# Side-chain changes in a minibinder against a Brevibacillus DUF4937 protein

The target is a DUF4937 domain-containing protein from Brevibacillus, and the binder is a 93-residue miniprotein.

Target sequence: MLIKWIACQVREGQKQSFSRGQEQWRAVREVDGFLGQAGGWNVSDPAEAVILAFWRDEAAYRAFMANHHDPIFAKTRQQQTYERIRVELYERVRDMPGTMENVLDALAVGKWLRLERRPVLPEADSLAGWTGAAAGVAGKAVKDGGRFLVATVWDAAQPDQEGTSGAIIAALEDAWLVLP

Starting binder: SLSPREIVVKTGREALEKENAGEVFLELDQGEYTSEEVIPVLAIRSALRVSKKLLEQIKAGEIDKEKARELLEEKLEEVLEELDRKMEEWRRR

Co-folded model of the target and the binder:
């Protein structure tokens, strides 16, 4: 499973335009190998849009980027709504069950997304920062093998940022949810 | 230093001649870009898609490489027109 983390620094007064553009990504639901997408606004930086997308494998993702991504992106007009975009890719290395079996099932009920970069993959019995999550996933950076992502989805209370100043919490937007 | 237009043309021509357009999409996607930098990146990706399609047609026996070079130049003109239009829209903001 390939995990795509997108962060956009949205321009002042452009959040509504960005959000309307993000709704157009529902067009991706029919693409072969698409598994789910969710996103929302960073609670600690209200101008930062955060999106997490899941693909079956690298081959399916490459086909999407080659054949479908750019025409959809052009129709959103999102490029003009932000100052900066960052894209990071991770290969799933561990499923982290919580009240639900997997992160993909949790997307349907998620209210919050917690993202944390770590230099070392946590041990399977070390659940720091995800206890009480609906589910999560850990990934290894595709471009930098010394970096890991821990992503958790939360369906009730807002997750805690304690333990690291680098954790990002997004308040998920229902209108940005895309499920196959 | 090459202009965005020159990079687009060079990228499309090299991809056709080297028969290698697929691997570059993933590398170009990952990273950090300003909003303005996204415009030429999309044009470069369009040029790669054109060359990839032409290479598929060569493999299918539909055209030869000489015909593919002619078609590439026509399609690159279309990519460059789109690039220019998007850059102009950005400058008017």
């Amino acid at each position: 499973m390939l995990i795509k983390w997108i962060a956009c620094q949205v321009r002042e007064g452009q959040k509504q335009s960005f959000s309307r553009g993000q709704e157009q990504w529902r067009a991706v639901r029919e693409v072969d190998g698409f598994l789910g997408q969710a996103g929302g606004w960073n609670v600690s930086d209200p101008a930062e849009a955060v999106i997490l997308a899941f693909w079956r494998d690298e081959a399916a993702y490459r086909a999407f980027m080659a054949n479908h991504h750019d025409p959809i992106f052009a129709k959103t007009r999102q490029q003009q709504t932000y100052e900066r975009i960052r894209v990071e890719l991770y290969e799933r290395v561990r499923d982290m069950p919580g009240t639900m079996e997997n992160v993909l099932d949790a997307l349907a009920v998620g209210k919050w997304l917690r993202l944390e970069r770590r230099p070392v993959l946590p041990e399977a019995d070390s659940l720091a920062g995800w206890t009480g999550a609906a589910a999560g996933v850990a990934g290894k950076a595709v471009k930098d093998g010394g970096r890991f992502l821990v992503a958790t989805v939360w369906d009730a209370a807002q997750p805690d940022q304690e333990g690291t100043s680098g954790a990002i919490i997004a308040a998920l937007e229902d209108a940005w949810l895309v499920l196959p | 230093s090459l202009s965005p237009r020159e990079i687009v043309v060079k990228t499309g021509r090299e991809a056709l001649e080297k028969e290698n357009a697929g691997e570059v999409f993933l590398e170009l996607d990952q990273g950090e870009y300003t909003s303005e930098e996204v415009i030429p990146v999309l044009a470069i990706r369009s040029a790669l898609r054109v060359s990839k399609k032409l290479l598929e047609q060569i493999k299918a026996g539909e055209i030869d490489k000489e015909k593919a070079r002619e078609l590439l130049e026509e399609k690159l003109e279309e990519v460059l027109e789109e690039l220019d239009r998007k850059m102009e829209e950005w400058r008017r903001r």

The target site combines a helical surface, running from Glu58 to Gln80, with a strand from Glu83 to Leu89 and nearby loop residues such as Lys143. The binder pairs a short strand with the target strand and presents its second and third helices to the surrounding surface.

All structures and binding effects here are computed, not measured. Each mutant is compared with the parent, the best design up to that point, and all changes are in the binder.

## E23N+E32N+L42K

Binder Glu23 and Glu32 form salt bridges with target Arg62 and Arg84, respectively, while Leu42 rests on target Phe73. The mutant probably binds far less strongly. No reliable pose emerges. Removing the acids and placing a charge beside an aromatic ring could both hurt, but their effects cannot be separated.

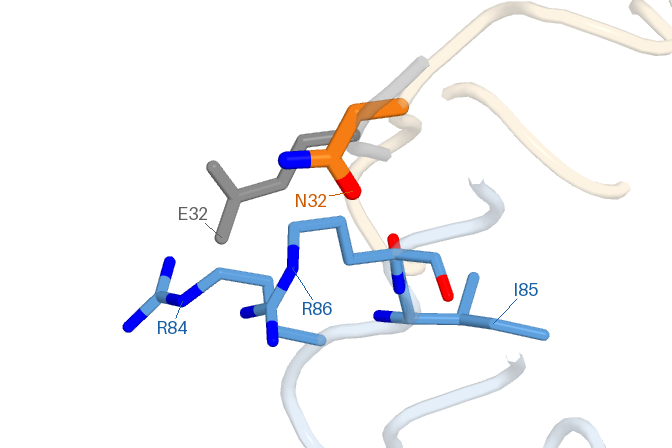
E32N, overlaid on the parent's pose near target Arg84, Ile85 and Arg86, with the old side chain gray, the new one orange and target residues blue. Here and below, any dashes link polar atoms that lie close in one sampled model; the discussion ignores those that don't recur across predictions.

## E36L

Binder Glu36, in the third helix, only grazes target Gln79. Relative to the parent, E36L leaves the predicted association about the same. Leucine is equally peripheral, suggesting that the interface depends little on this side chain. The parent is kept.

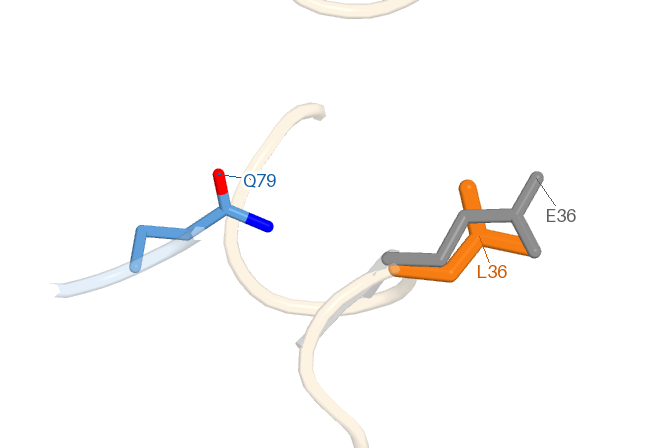
E36L beside target Gln79.

## S35Y

Binder Ser35, at the start of the third helix, hydrogen-bonds to target Gln79 and Tyr82, lies against Tyr82 and Glu83, and shares a backbone hydrogen bond with Glu83. The computed verdict on S35Y is greatly reduced binding. Tyrosine keeps the Glu83 backbone bond and leans on Gln79, but the other hydrogen bonds disappear, and binder Val38 and Ile39 lose their packing on Gln79. The ring is probably too large for this space.

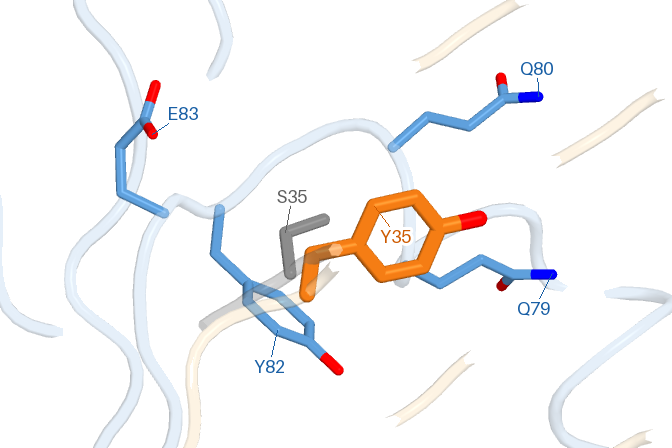
S35Y with target Gln79, Gln80, Tyr82 and Glu83.

## S35A

This change removes the hydroxyl from the same serine, next to target Gln79 and Tyr82. The predicted effect on binding is positive. Alanine gives up the side-chain hydrogen bonds but retains its backbone bonds to target Gln79 and Glu83 and its packing against Tyr82 and Glu83. A close fit seems to matter more than the hydroxyl, which may not repay the cost of shedding water. S35A enters the parent.

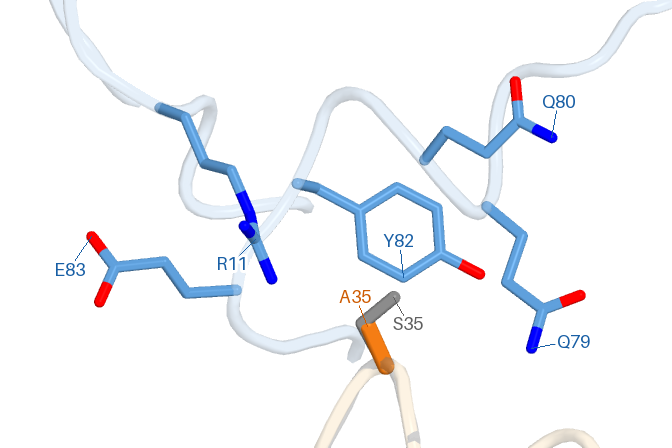
S35A with target Arg11, Gln79, Gln80, Tyr82 and Glu83.

## Y33D+L42W+R45K

Binder Tyr33 pairs through its backbone with target Ile85, Leu42 contacts target Asp70 and Phe73, and Arg45 forms a salt bridge with Asp70. The modelled result is a large loss relative to the parent. The mutant cannot be placed on the target with confidence. Aspartate is a poor strand former and tryptophan may crowd the interface, but no single cause is established.

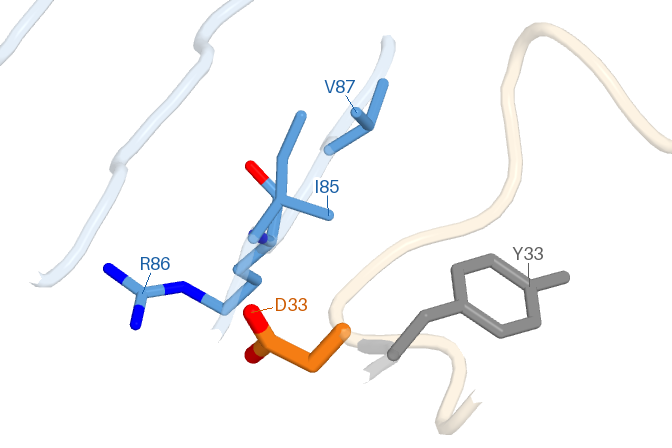
Y33D, overlaid on the parent's pose near target Ile85, Arg86 and Val87.

## F25M

Binder Phe25, in the second helix, lies against target Ala66. With F25M, the complex is expected to form more readily. Methionine reaches target Met65 as well as Ala66. Elsewhere, binder Leu26 shifts its packing from target Arg62 to Leu89, and Gln30 gains a hydrogen bond to the target Lys143 backbone. A flexible nonpolar chain may fit this helical surface better than a rigid ring. F25M is carried forward.

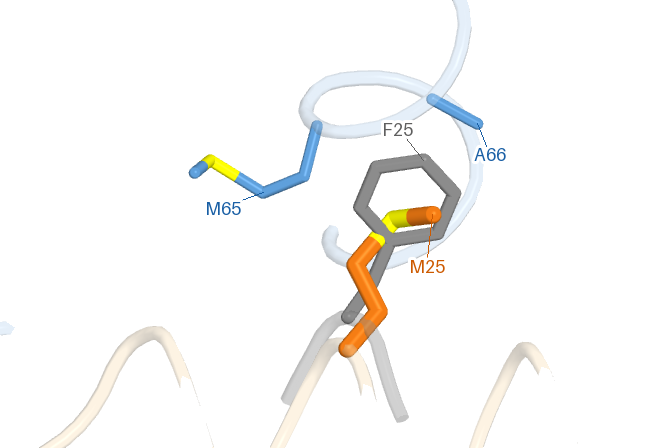
F25M beside target Met65 and Ala66.

## D29W+Y33F+R45L

Binder Asp29 hydrogen-bonds to target Tyr61 and touches Met65, Tyr33 pairs with target Ile85, and Arg45 bridges to target Asp70. This mutant probably binds much less strongly. Trp29 contacts target Met65, His69 and Val87, and Phe33 keeps the strand pairing, but the Tyr61 hydrogen bond and the Arg45 salt bridge are gone. The added nonpolar contact apparently fails to compensate.

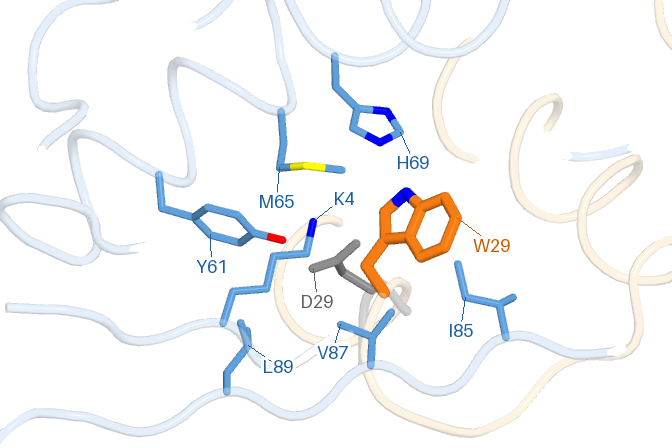
D29W with target residues including Tyr61, Met65, His69 and Val87.

## I39G

Binder Ile39, in the third helix, now makes only marginal contact with target Gln79. Relative to the parent, I39G greatly weakens the predicted association. Glycine is similarly marginal, and binder Met25 loses contact with target Ala66. These contacts hardly explain so large an effect; glycine may destabilize the helix or the binder's own packing.

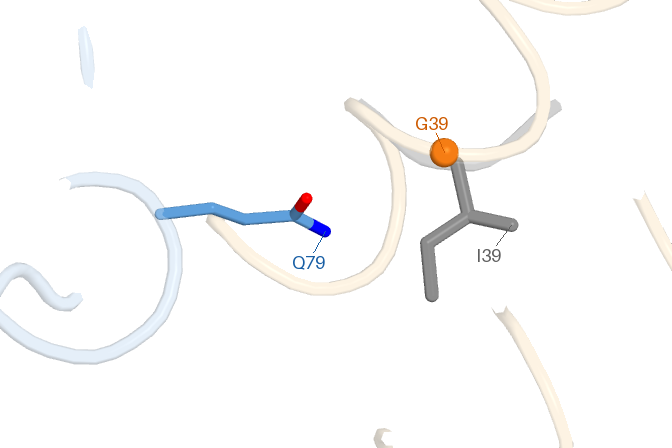
I39G beside target Gln79.

## M25Y+L26Q+E32Y

Binder Met25 covers target Met65 and Ala66, Leu26 sits against target Glu58, Tyr61 and Leu89, and Glu32 bridges to target Arg84. The computed verdict is sharply reduced binding. Tyr25 retains only Ala66, Gln26 exchanges its former packing for hydrogen bonds to target Glu58 and Arg62, and Tyr32 trades the salt bridge for a hydrogen bond to target Glu88. The new polar contacts seem a poor replacement for the lost packing, although the changes are not isolated.

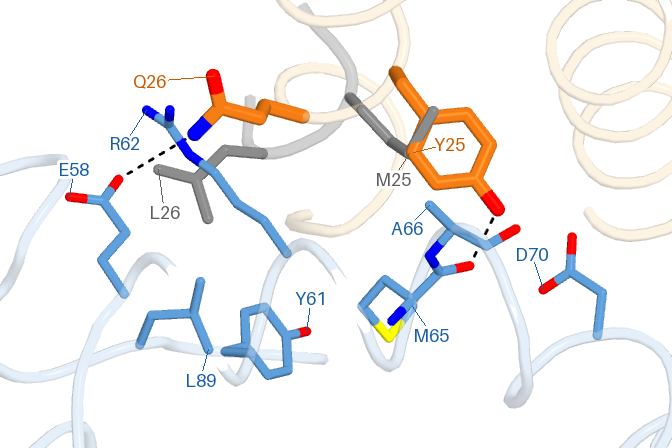
L26Q and M25Y with target residues including Glu58, Tyr61, Arg62, Met65, Ala66 and Leu89.

## Q30A+L42T+R93F

Binder Gln30, in the loop before the strand, contacts target Leu89 and Lys143. Leu42 lies on target Asp70 and Phe73, and the terminal Arg93 sits near the like charge of target Arg11. The predicted effect on binding is negative. Ala30 preserves the loop's packing and Phe93 meets target Gln80, but Thr42 no longer reaches Phe73. That lost nonpolar contact is one plausible cause.

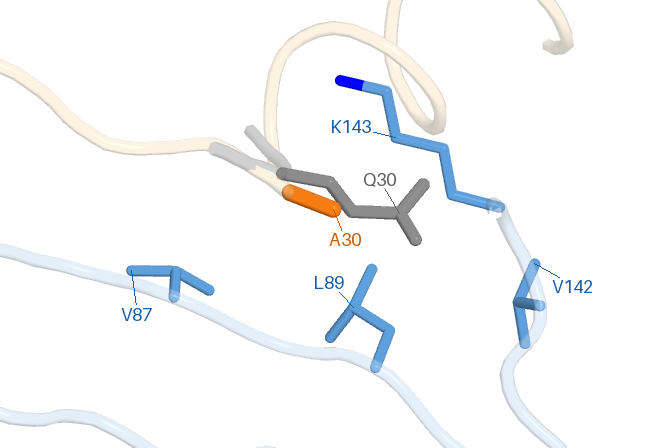
Q30A with target Val87, Leu89, Val142 and Lys143.

## G31A

Binder Gly31, in the strand, shares a backbone hydrogen bond with target Val87. The modelled binding is roughly at parity with the parent. Alanine keeps the bond, so a methyl group appears to be tolerated without adding anything. Glycine is retained.

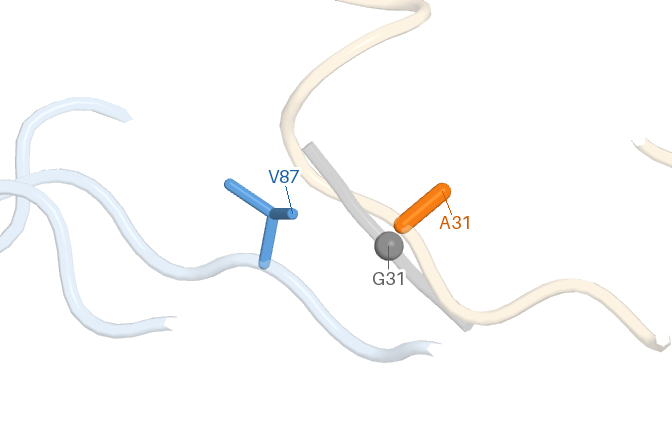
G31A beside target Val87.

## Q30E+V38T+R45L

Binder Gln30 contacts target Leu89 and Lys143, Val38 rests on target Phe73 and Gln79, and Arg45 pairs with target Asp70. With these changes, the complex is expected to form far less readily. Glu30 gains a salt bridge to target Arg147 but approaches the like charge of target Glu88. Thr38 hydrogen-bonds to Gln79 and leaves Phe73, while Leu45 has no stable target contact. Repulsion, lost packing and the missing Asp70 bridge could each contribute.

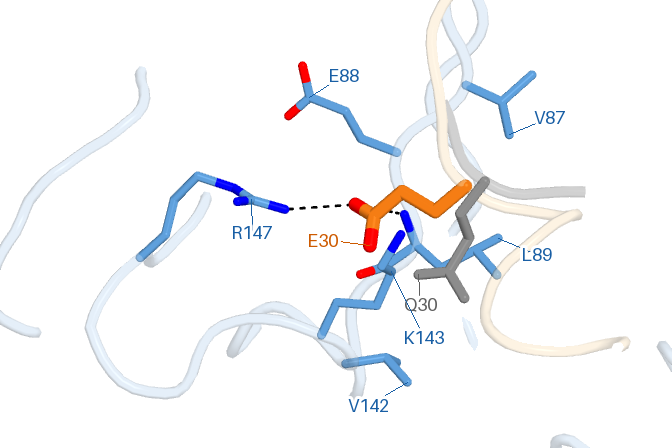
Q30E with target residues including Glu88, Leu89, Lys143 and Arg147.

## R45D

Here the salt bridge from binder Arg45, in the third helix, to target Asp70 is examined alone. The R45D variant probably binds far less strongly. The new carboxylate lies close to Asp70, so attraction presumably becomes repulsion. The earlier mutants that replace Arg45 are consistent with an important role, though each includes other changes.

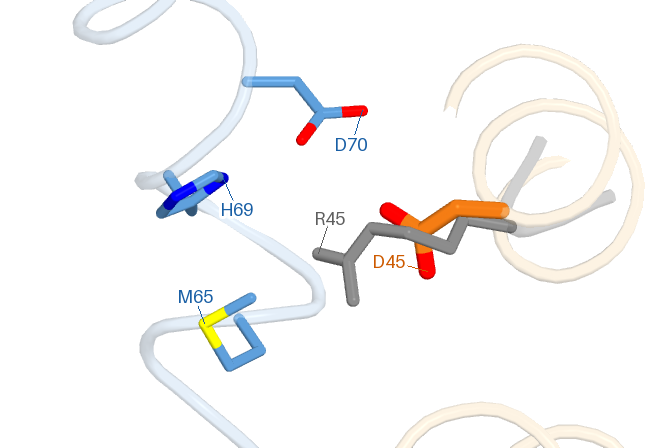
R45D with target Met65, His69 and Asp70.

## E23Q+L26G+R49V

Binder Glu23 now just brushes target Arg62, Leu26 contacts target Glu58, Tyr61 and Leu89, and Arg49 touches target Ala66 and bridges to Asp70. Relative to the parent, the combination greatly weakens the predicted association. None of the new residues holds a lasting target contact. Emptying the space at position 26 and removing the Arg49 salt bridge are both likely costs.

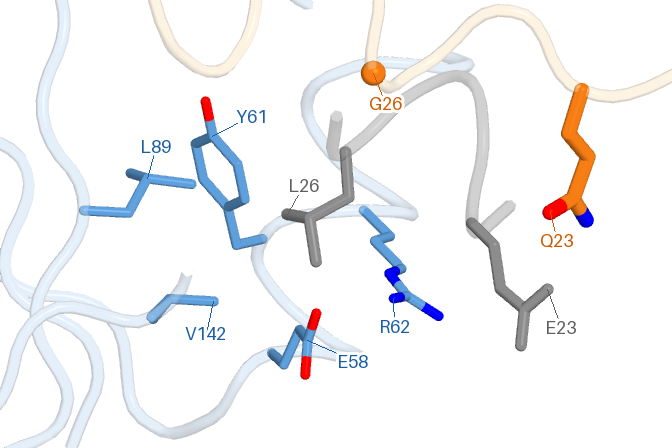
L26G and E23Q with target Glu58, Tyr61, Arg62, Leu89 and Val142.

## A35I

Binder Ala35 fits against target Tyr82 and Glu83, with backbone bonds to Gln79 and Glu83. The computed verdict on A35I is greatly reduced binding. Isoleucine contacts Gln79 and Glu83 but loses the Tyr82 packing and the Gln79 hydrogen bond, and binder Val38 and Trp90 separate from Gln79. As with tyrosine, bulk is the probable problem, even when it is purely nonpolar.

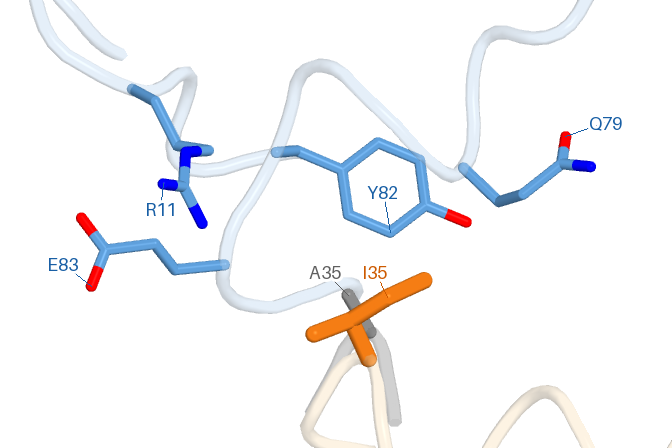
A35I with target Arg11, Gln79, Tyr82 and Glu83.

## E32Q

Binder Glu32, in the strand, lies against target Arg84 and Arg86 and forms a salt bridge with Arg84. The predicted effect of E32Q on binding is approximately neutral. Glutamine loses the bridge but still contacts both arginines, suggesting that the charge is dispensable when the shape is preserved. The parent keeps Glu32.

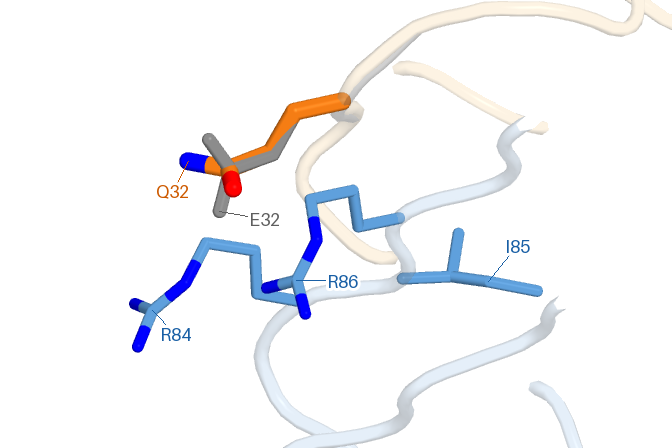
E32Q with target Arg84, Ile85 and Arg86.

## E23D+L26F+K52M

Binder Glu23 lightly touches target Arg62, Leu26 lies against target Glu58, Tyr61 and Leu89, and Lys52 has no persistent target contact. The modelled result is a gain over the parent. Asp23 forms a salt bridge with Arg62, Phe26 extends the existing packing to target Arg62 and Val142, and Met52 only skims target Ala66. Fuller packing and the restored bridge are plausible reasons, but neither is tested alone. All three changes are adopted.

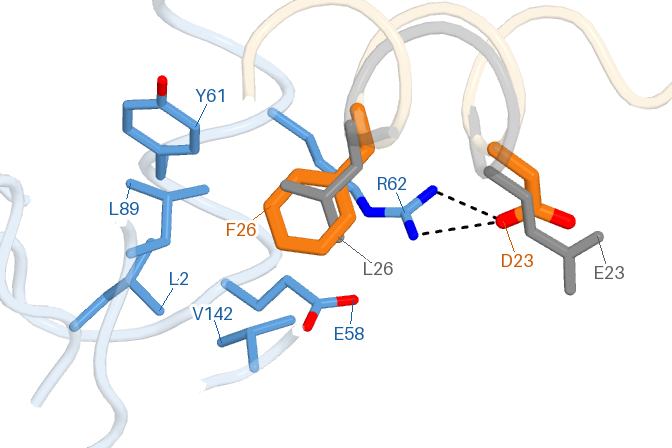
L26F and E23D with target Leu2, Glu58, Tyr61, Arg62, Leu89 and Val142.

## Final design and interface preferences

The best design is E23D+F25M+L26F+S35A+K52M. It has a confidently modelled interface and is predicted to bind far more strongly than the starting binder.

Final binder: SLSPREIVVKTGREALEKENAGDVMFELDQGEYTAEEVIPVLAIRSALRVSMKLLEQIKAGEIDKEKARELLEEKLEEVLEELDRKMEEWRRR

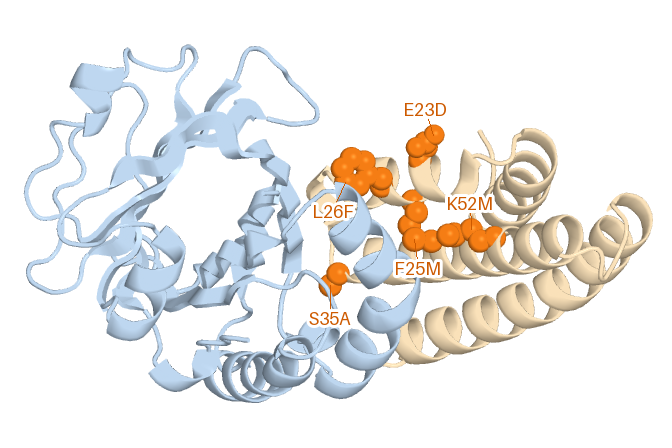
The final complex, with the target pale blue, the binder pale orange and side chains that differ from the start shown as orange spheres.

The predictions favor a binder whose backbone, at positions 31, 33 and 35, pairs with target Val87, Ile85 and Glu83. Position 35 should be small: alanine is preferred to serine, while tyrosine and isoleucine are strongly disfavored. Position 31 tolerates alanine, position 32 glutamine and position 36 leucine.

On the binder's second helix, the favored arrangement has methionine at 25 against target Ala66 and a large nonpolar residue at 26 against target Tyr61, Leu89 and Val142. Aspartates at 23 and 29 engage target Arg62 and Tyr61, respectively. The evidence for positions 23, 26 and 29 comes only from combined changes.

On the third helix, the predictions favor arginines at 45 and 49 facing target Asp70, and aliphatic residues at 38 and 42 on target Phe73. Of these, only position 45 is tested alone. They argue against an acid at 45, glycine at 39 and, more tentatively, trading nonpolar packing for new hydrogen bonds.